# Recognition of a bacterial PC4 domain by an antibody Fv

The target was a bacterial protein containing a transcriptional coactivator p15 (PC4) C-terminal domain. Its site lay along a strand rich in charged residues and the neighbouring loops.

Target sequence: MADIKFEIEKHLGILSTNKSGWTKEVNMVSWNGRKAKLDIREWDPEHKSMSKGLSLSEEEIEKLKEILENF

Starting Fv: VH: QVQLQESGPGLVKPSETLSLTCTVSGGSLNDGTYQYTWIRQSPGKGLEWIGHIYSSGRTAYNPSLKSRLTISIDTSKTQFSLKLSSVTAADTAIYYCVRTDLVKNTQIWGQGTMVTVSS VL: DIQMTQSPSSLSASVGDRVTITCQASQDKVKFVNWYQQKPGKAPKLLIYDVSKLQTGVPSRFSGSGSGTDFTFTISSLQPEDIATYFCQHYYNNKWAFGGGTKVEIK

Predicted complex (target, then binder):
Amino acid sequence: MADIKFEIEKHLGILSTNKSGWTKEVNMVSWNGRKAKLDIREWDPEHKSMSKGLSLSEEEIEKLKEILENF
Amino acid sequence: QVQLQESGPGLVKPSETLSLTCTVSGGSLNDGTYQYTWIRQSPGKGLEWIGHIYSSGRTAYNPSLKSRLTISIDTSKTQFSLKLSSVTAADTAIYYCVRTDLVKNTQIWGQGTMVTVSS
Amino acid sequence: DIQMTQSPSSLSASVGDRVTITCQASQDKVKFVNWYQQKPGKAPKLLIYDVSKLQTGVPSRFSGSGSGTDFTFTISSLQPEDIATYFCQHYYNNKWAFGGGTKVEIK
């Protein structure tokens, strides 16, 4: 399996923390040296392991804001 | 416990290349939560961001310096470096290296090294 | 690119005074502003990150606030050990930019 490299370019916030100390976070993340995108996923306390997550484009962020406006 | 130390020549001739190395002791450079940054300060003047690099080798450069600038990282030697070509007196400054933990928002600075550009 | 215009460039105040330093961003796109203290002969030290968050170990007399284009750093009661130059810095689009600095002296 090829190594996946990530770089957290900005930590935007924590949505929740579970009992084992994993955090669900919103970050700007660069995957394999590509331009950073907004990323939502869980991280272990040392940020070495991660869950599956979503990376959002700028357009998807704007759409999400619209969808959540009336939530 | 983690310390950063700048090293390189203190005197560089005009038109030559300024080359500095930052050695990181007490930690590794392969963590995706760190940013490695070069910053300079002219005597009696403000701080100027030069650029930064991540463990992957991905860089960001100050546009005013980009055409003369290379920042690199060597994780096996726990070092990152700066090369600035075609220097002039305007490049005379104290040069700092910085590690930023982008999750914890903490920083570790080197003590700075003075570089003078003079004949 | 987004410039940070810091004011004043210098000030003198008495011990116990409230000191206020401002930075103005050239565009309303800056969301993350840091503030640094630099004492003579030393590297800068991060005091405030992300506009208003106090770094661990920094005294509570230091604070930050702001939004839009206007950001403010405050020392609520100036102490003799606060003589230093203070800098704002933004992080936007994977780039840093510093303000010009404010030299704080005791009169």

Binder residues are marked HC (heavy chain) or LC (light chain), unmarked residues are the target's, and numbering is sequential along each chain. All structures and binding outcomes were predicted from modelled interfaces, not measured.

1. HC G32N changed a CDR-H1 glycine that shared a backbone hydrogen bond with target I8. Predicted binding went up, and the variant became the working design. The asparagine lost that bond but lay against F6, while HC R58 gained a salt bridge to E7. The added side chain and the shift around it probably both contributed.

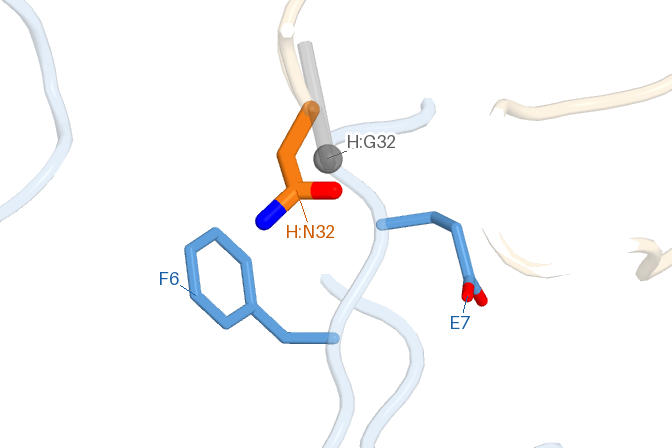
HC G32N near target F6 and E7, with the old residue gray, the new one orange and target residues blue. Only one of the repeated predictions is pictured each time, with dashes for its possible hydrogen bonds; a bond that most other predictions lack is treated as absent in the text.

2. HC R58I replaced a CDR-H2 arginine that formed salt bridges with target E7 and E9. The change strongly disfavored predicted binding and was dropped. No reliable complex emerged, plausibly because isoleucine could offer the two carboxylates neither charge nor hydrogen bonds.

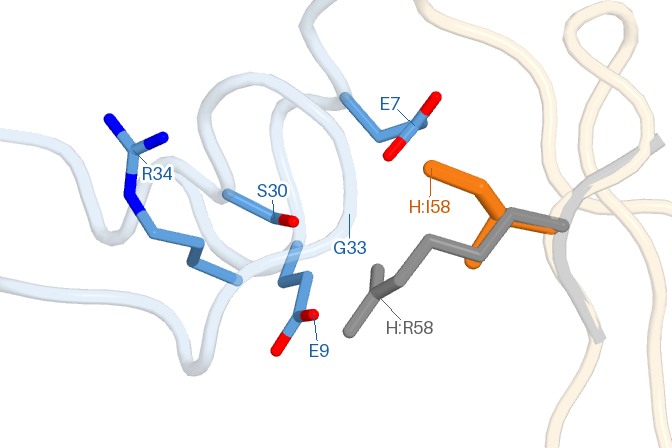
HC R58I, overlaid on the earlier pose, near target E7, E9 and G33.

3. HC N32Y + HC L102K + LC F32E altered residues resting on target F6, on E9, and on K10 and L12, respectively. The set was predicted to underperform the working design badly and was discarded. Its placement on the target was uncertain, and no single change could be blamed.

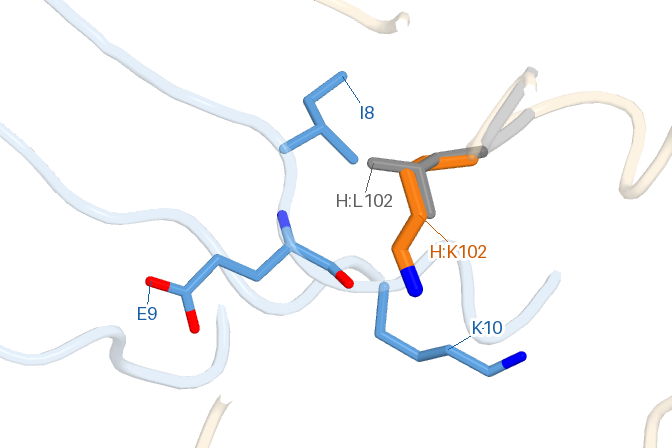
HC L102K, overlaid on the earlier pose, near target I8, E9 and K10.

4. LC F32R changed the CDR-L1 phenylalanine covering target K10 and L12. Against the working design, the computed outcome was a large loss, and phenylalanine stayed. The variant found no dependable orientation. The ring probably suited the leucine and the lysine's hydrocarbon stem better than a second positive charge did.

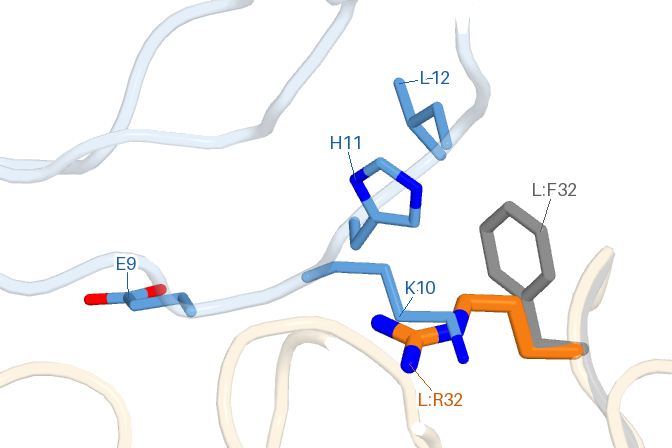
LC F32R, overlaid on the earlier pose, near target K10 and L12.

5. HC V103N replaced a CDR-H3 valine lying against target H47. Predicted binding fell steeply, and valine was kept. The complex could not be modelled with confidence, which suggested that this spot needed a nonpolar surface more than an amide.

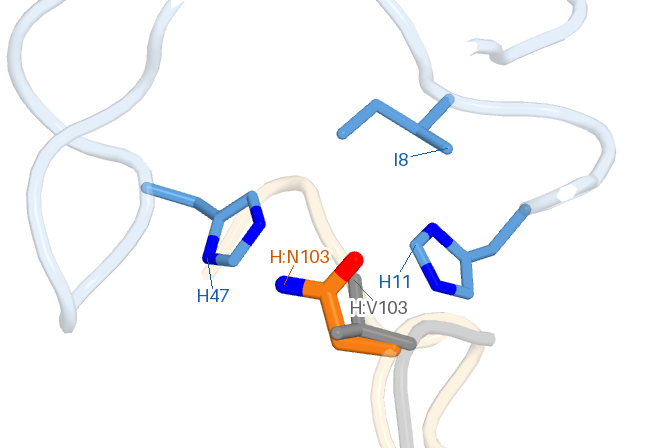
HC V103N, overlaid on the earlier pose, near target I8, H11 and H47.

6. LC N93E changed a CDR-L3 asparagine that only grazed target K35. It favored predicted binding and joined the working design. The glutamate made no lasting contact, so attraction to the nearby lysine was only a conjecture.

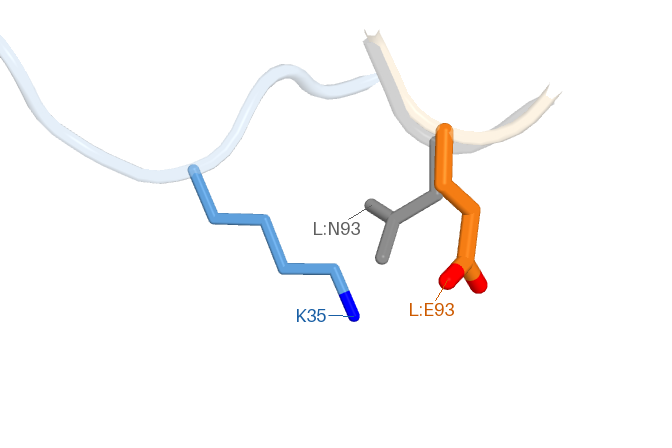
LC N93E near target K35.

7. HC Y54W + HC V103T + LC Y91E altered the tyrosine on target E7, the valine on H47, and a tyrosine that contacted E9 and K10 and hydrogen-bonded to the E9 backbone. The set was computed to fall far short of the working design and was dropped. No trustworthy pose resulted. A carboxylate beside E9 and a more polar HC 103 were both plausible causes.

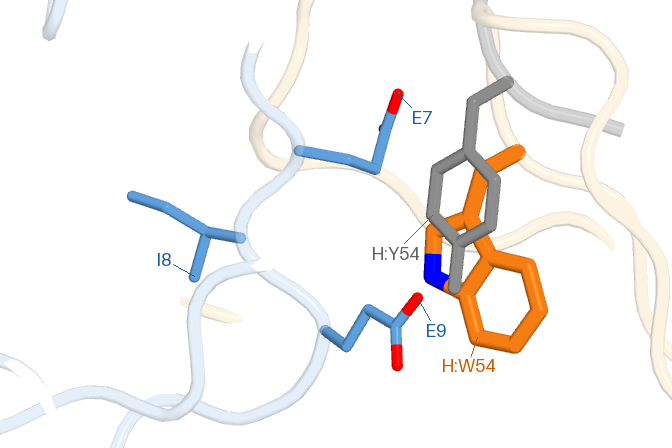
HC Y54W near target E7, I8 and E9.

8. HC Y54G removed the CDR-H2 ring that rested on target E7. The predicted result was a loss, and tyrosine stayed. Glycine scarcely reached E7, and HC R58 lost its salt bridge there. New backbone hydrogen bonds from HC N32 and HC S56, and a salt bridge from HC D31 to K48, apparently did not compensate.

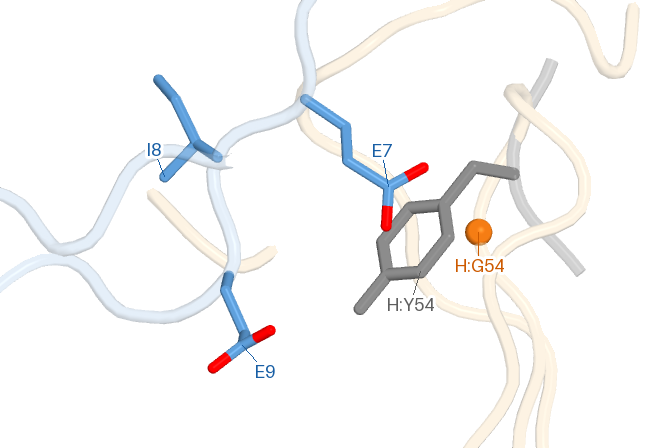
HC Y54G near target E7, I8 and E9.

9. HC D31N changed a CDR-H1 aspartate in glancing contact with target E46. Predicted binding rose, and the change was carried forward. Asparagine touched E46 just as lightly, so the likely benefit was relief of repulsion between two acids.

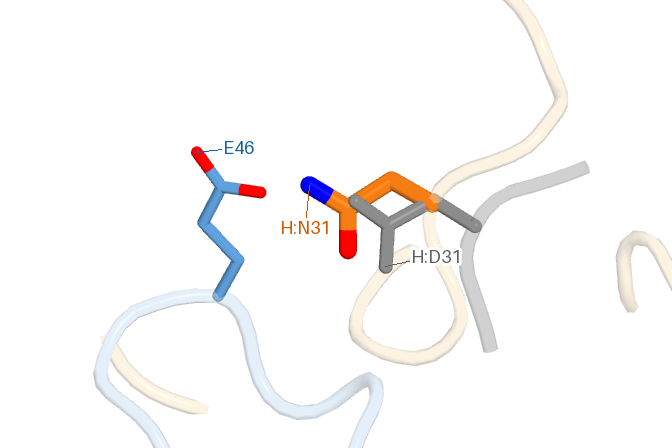
HC D31N near target E46.

10. HC T33I + HC R58N + LC Y91K altered the threonine on target H47, the arginine bridging E7 and E9, and the tyrosine on E9 and K10. Together they weighed heavily against predicted binding and were not kept. HC I33 still met H47, but HC N58 offered only a hydrogen bond to E7, and LC K91 held no stable contact. Those two losses probably mattered most.

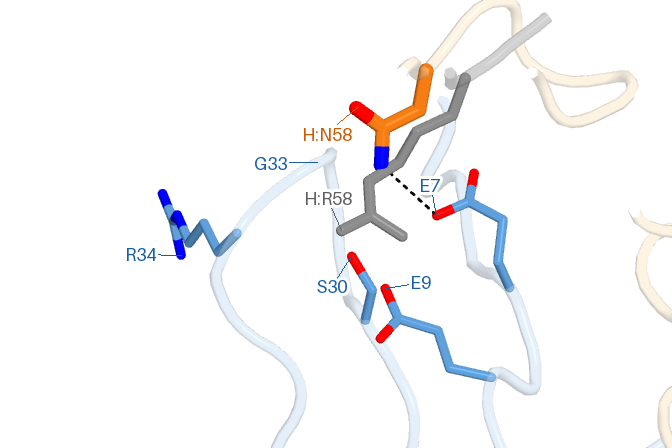
HC R58N near target E7, E9 and G33.

11. HC Y54G again removed the ring from target E7, now with HC N31 present. The variant was predicted to underperform the working design and was set aside. The same backbone hydrogen bonds appeared, and HC R58 again let go of E7, suggesting a reproducible but unprofitable trade.

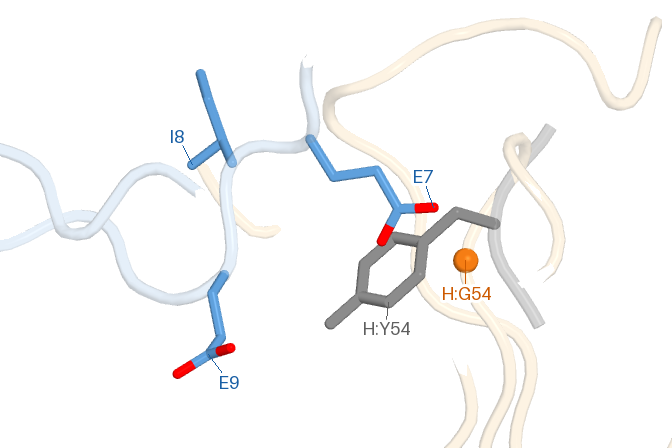
HC Y54G near target E7, I8 and E9.

12. HC Y54K put lysine in place of the tyrosine on target E7. The computed outcome was a large loss, and the working design stood. The lysine formed a salt bridge with E7 and a hydrogen bond to the I8 backbone, while HC S56 lost packing on E7 and LC N94 its hydrogen bond to E9. These exchanges did not readily explain so large a drop.

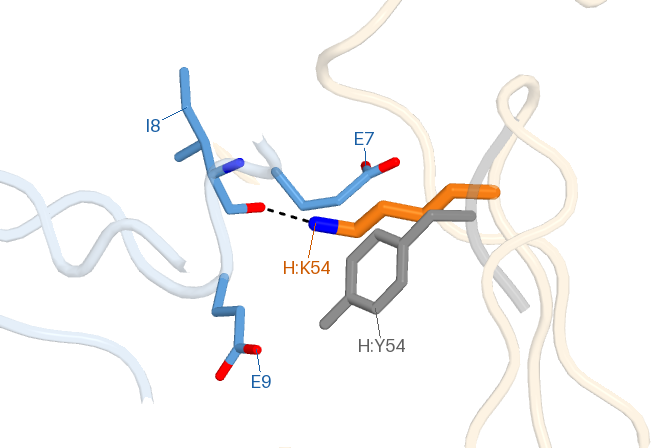
HC Y54K near target E7, I8 and E9.

13. HC Q35A + HC Y54G + HC L102N changed a glutamine with no persistent target contact, the tyrosine on target E7, and the CDR-H3 leucine on E9. Predicted binding went up, and all three entered the working design. HC N102 still lay on E9 and added hydrogen bonds to the backbones of I8 and H11. HC A35 made no steady contact, and HC Y54G brought its familiar trade. Since that change had lost alone, its partners or the combination probably made the difference, perhaps through fuller bonding along the strand.

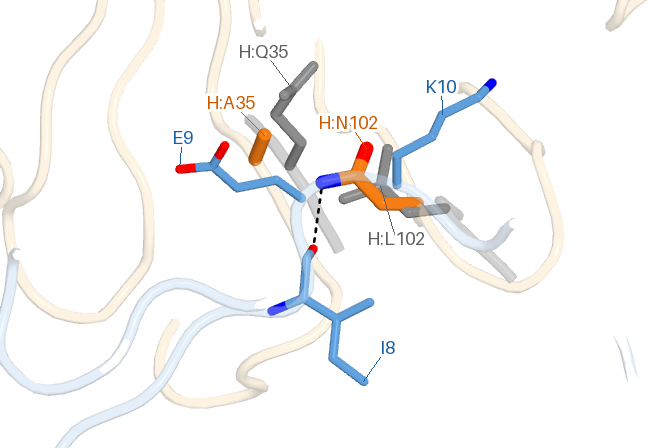
HC L102N and HC Q35A near target I8, E9 and K10.

14. HC G54Y + HC D101I + LC Y91D changed the glycine skirting target E7, an aspartate without steady target contact, and the tyrosine on K10 and the E9 backbone. The set strongly disfavored predicted binding and was dropped. No credible complex was obtained. This fitted the earlier sets with a charge at LC 91, although that position was never changed alone.

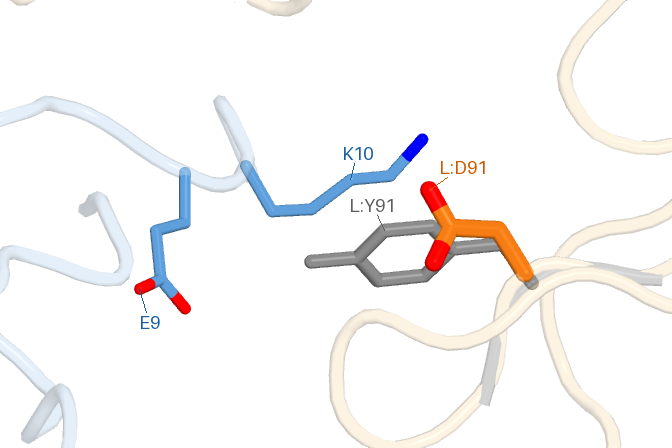
LC Y91D, overlaid on the earlier pose, near target E9 and K10.

15. HC T33S + HC S55R + HC G57L altered the threonine on target H47, a serine brushing E7, and a glycine whose backbone hydrogen-bonded to E7. The variant was predicted to trail the working design and was not kept. HC R55 made a backbone hydrogen bond to E7 but no salt bridge, HC L57 lost the glycine's bond, and HC S33 left H47. The losses seemingly outweighed the gain.

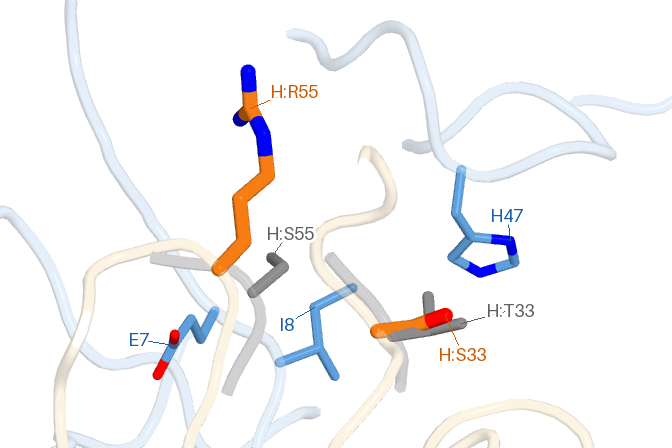
HC S55R and HC T33S near target E7, I8 and H47.

16. HC S56T + HC R58Y + LC N94F changed a serine on target K5 and E7, the arginine holding E7, E9 and G33, and an asparagine hydrogen-bonded to E9. The predicted outcome was a large loss, and the set was discarded. HC T56 kept the serine's contacts, HC Y58 only touched G33, and LC F94 lay on E9, M28 and A36. Added packing probably could not make up for depriving E9 of two polar partners.

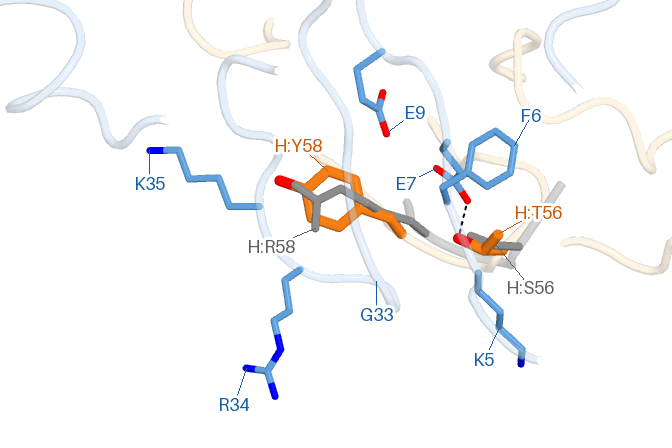
HC R58Y and HC S56T near target K5, E7, E9 and G33.

The best design was variant 13, which carried HC D31N + G32N + Q35A + Y54G + L102N and LC N93E. Its interface was modelled with confidence, and it was predicted to bind far better than the start.

Final sequence: VH: QVQLQESGPGLVKPSETLSLTCTVSGGSLNNNTYAYTWIRQSPGKGLEWIGHIGSSGRTAYNPSLKSRLTISIDTSKTQFSLKLSSVTAADTAIYYCVRTDNVKNTQIWGQGTMVTVSS VL: DIQMTQSPSSLSASVGDRVTITCQASQDKVKFVNWYQQKPGKAPKLLIYDVSKLQTGVPSRFSGSGSGTDFTFTISSLQPEDIATYFCQHYYENKWAFGGGTKVEIK

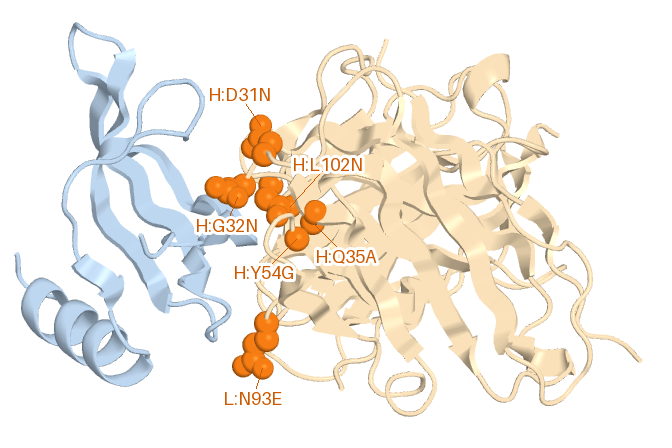
The final complex, with the target pale blue, the binder pale orange and side chains differing from the start as orange spheres.

The predictions favored a binder that engaged both the side chains and the backbone of the target strand. Target E9 was best served by arginine at HC 58 and a hydrogen-bonding partner at LC 94, and E7 by hydrogen bonds from HC S56 and G57. Asparagines at HC 32 and HC 102 bonded to the backbone of I8, with the former also covering F6 and the latter reaching H11. Target K10 took a salt bridge from LC D50 and aromatic cover from LC F32 and Y91, while H47 was met by HC T33 and the nonpolar HC V103. At the rim, a neutral HC 31 was preferred near E46, and LC E93 was favored for unclear reasons, despite ending up near the like charge of target E58.

The predictions argued against losing HC R58, putting a charge on either light-chain aromatic position, or making HC 103 polar, although the evidence for LC 91 came only from combined changes. At HC 54, lysine fared badly despite its salt bridge, and glycine was favored only together with HC A35 and N102.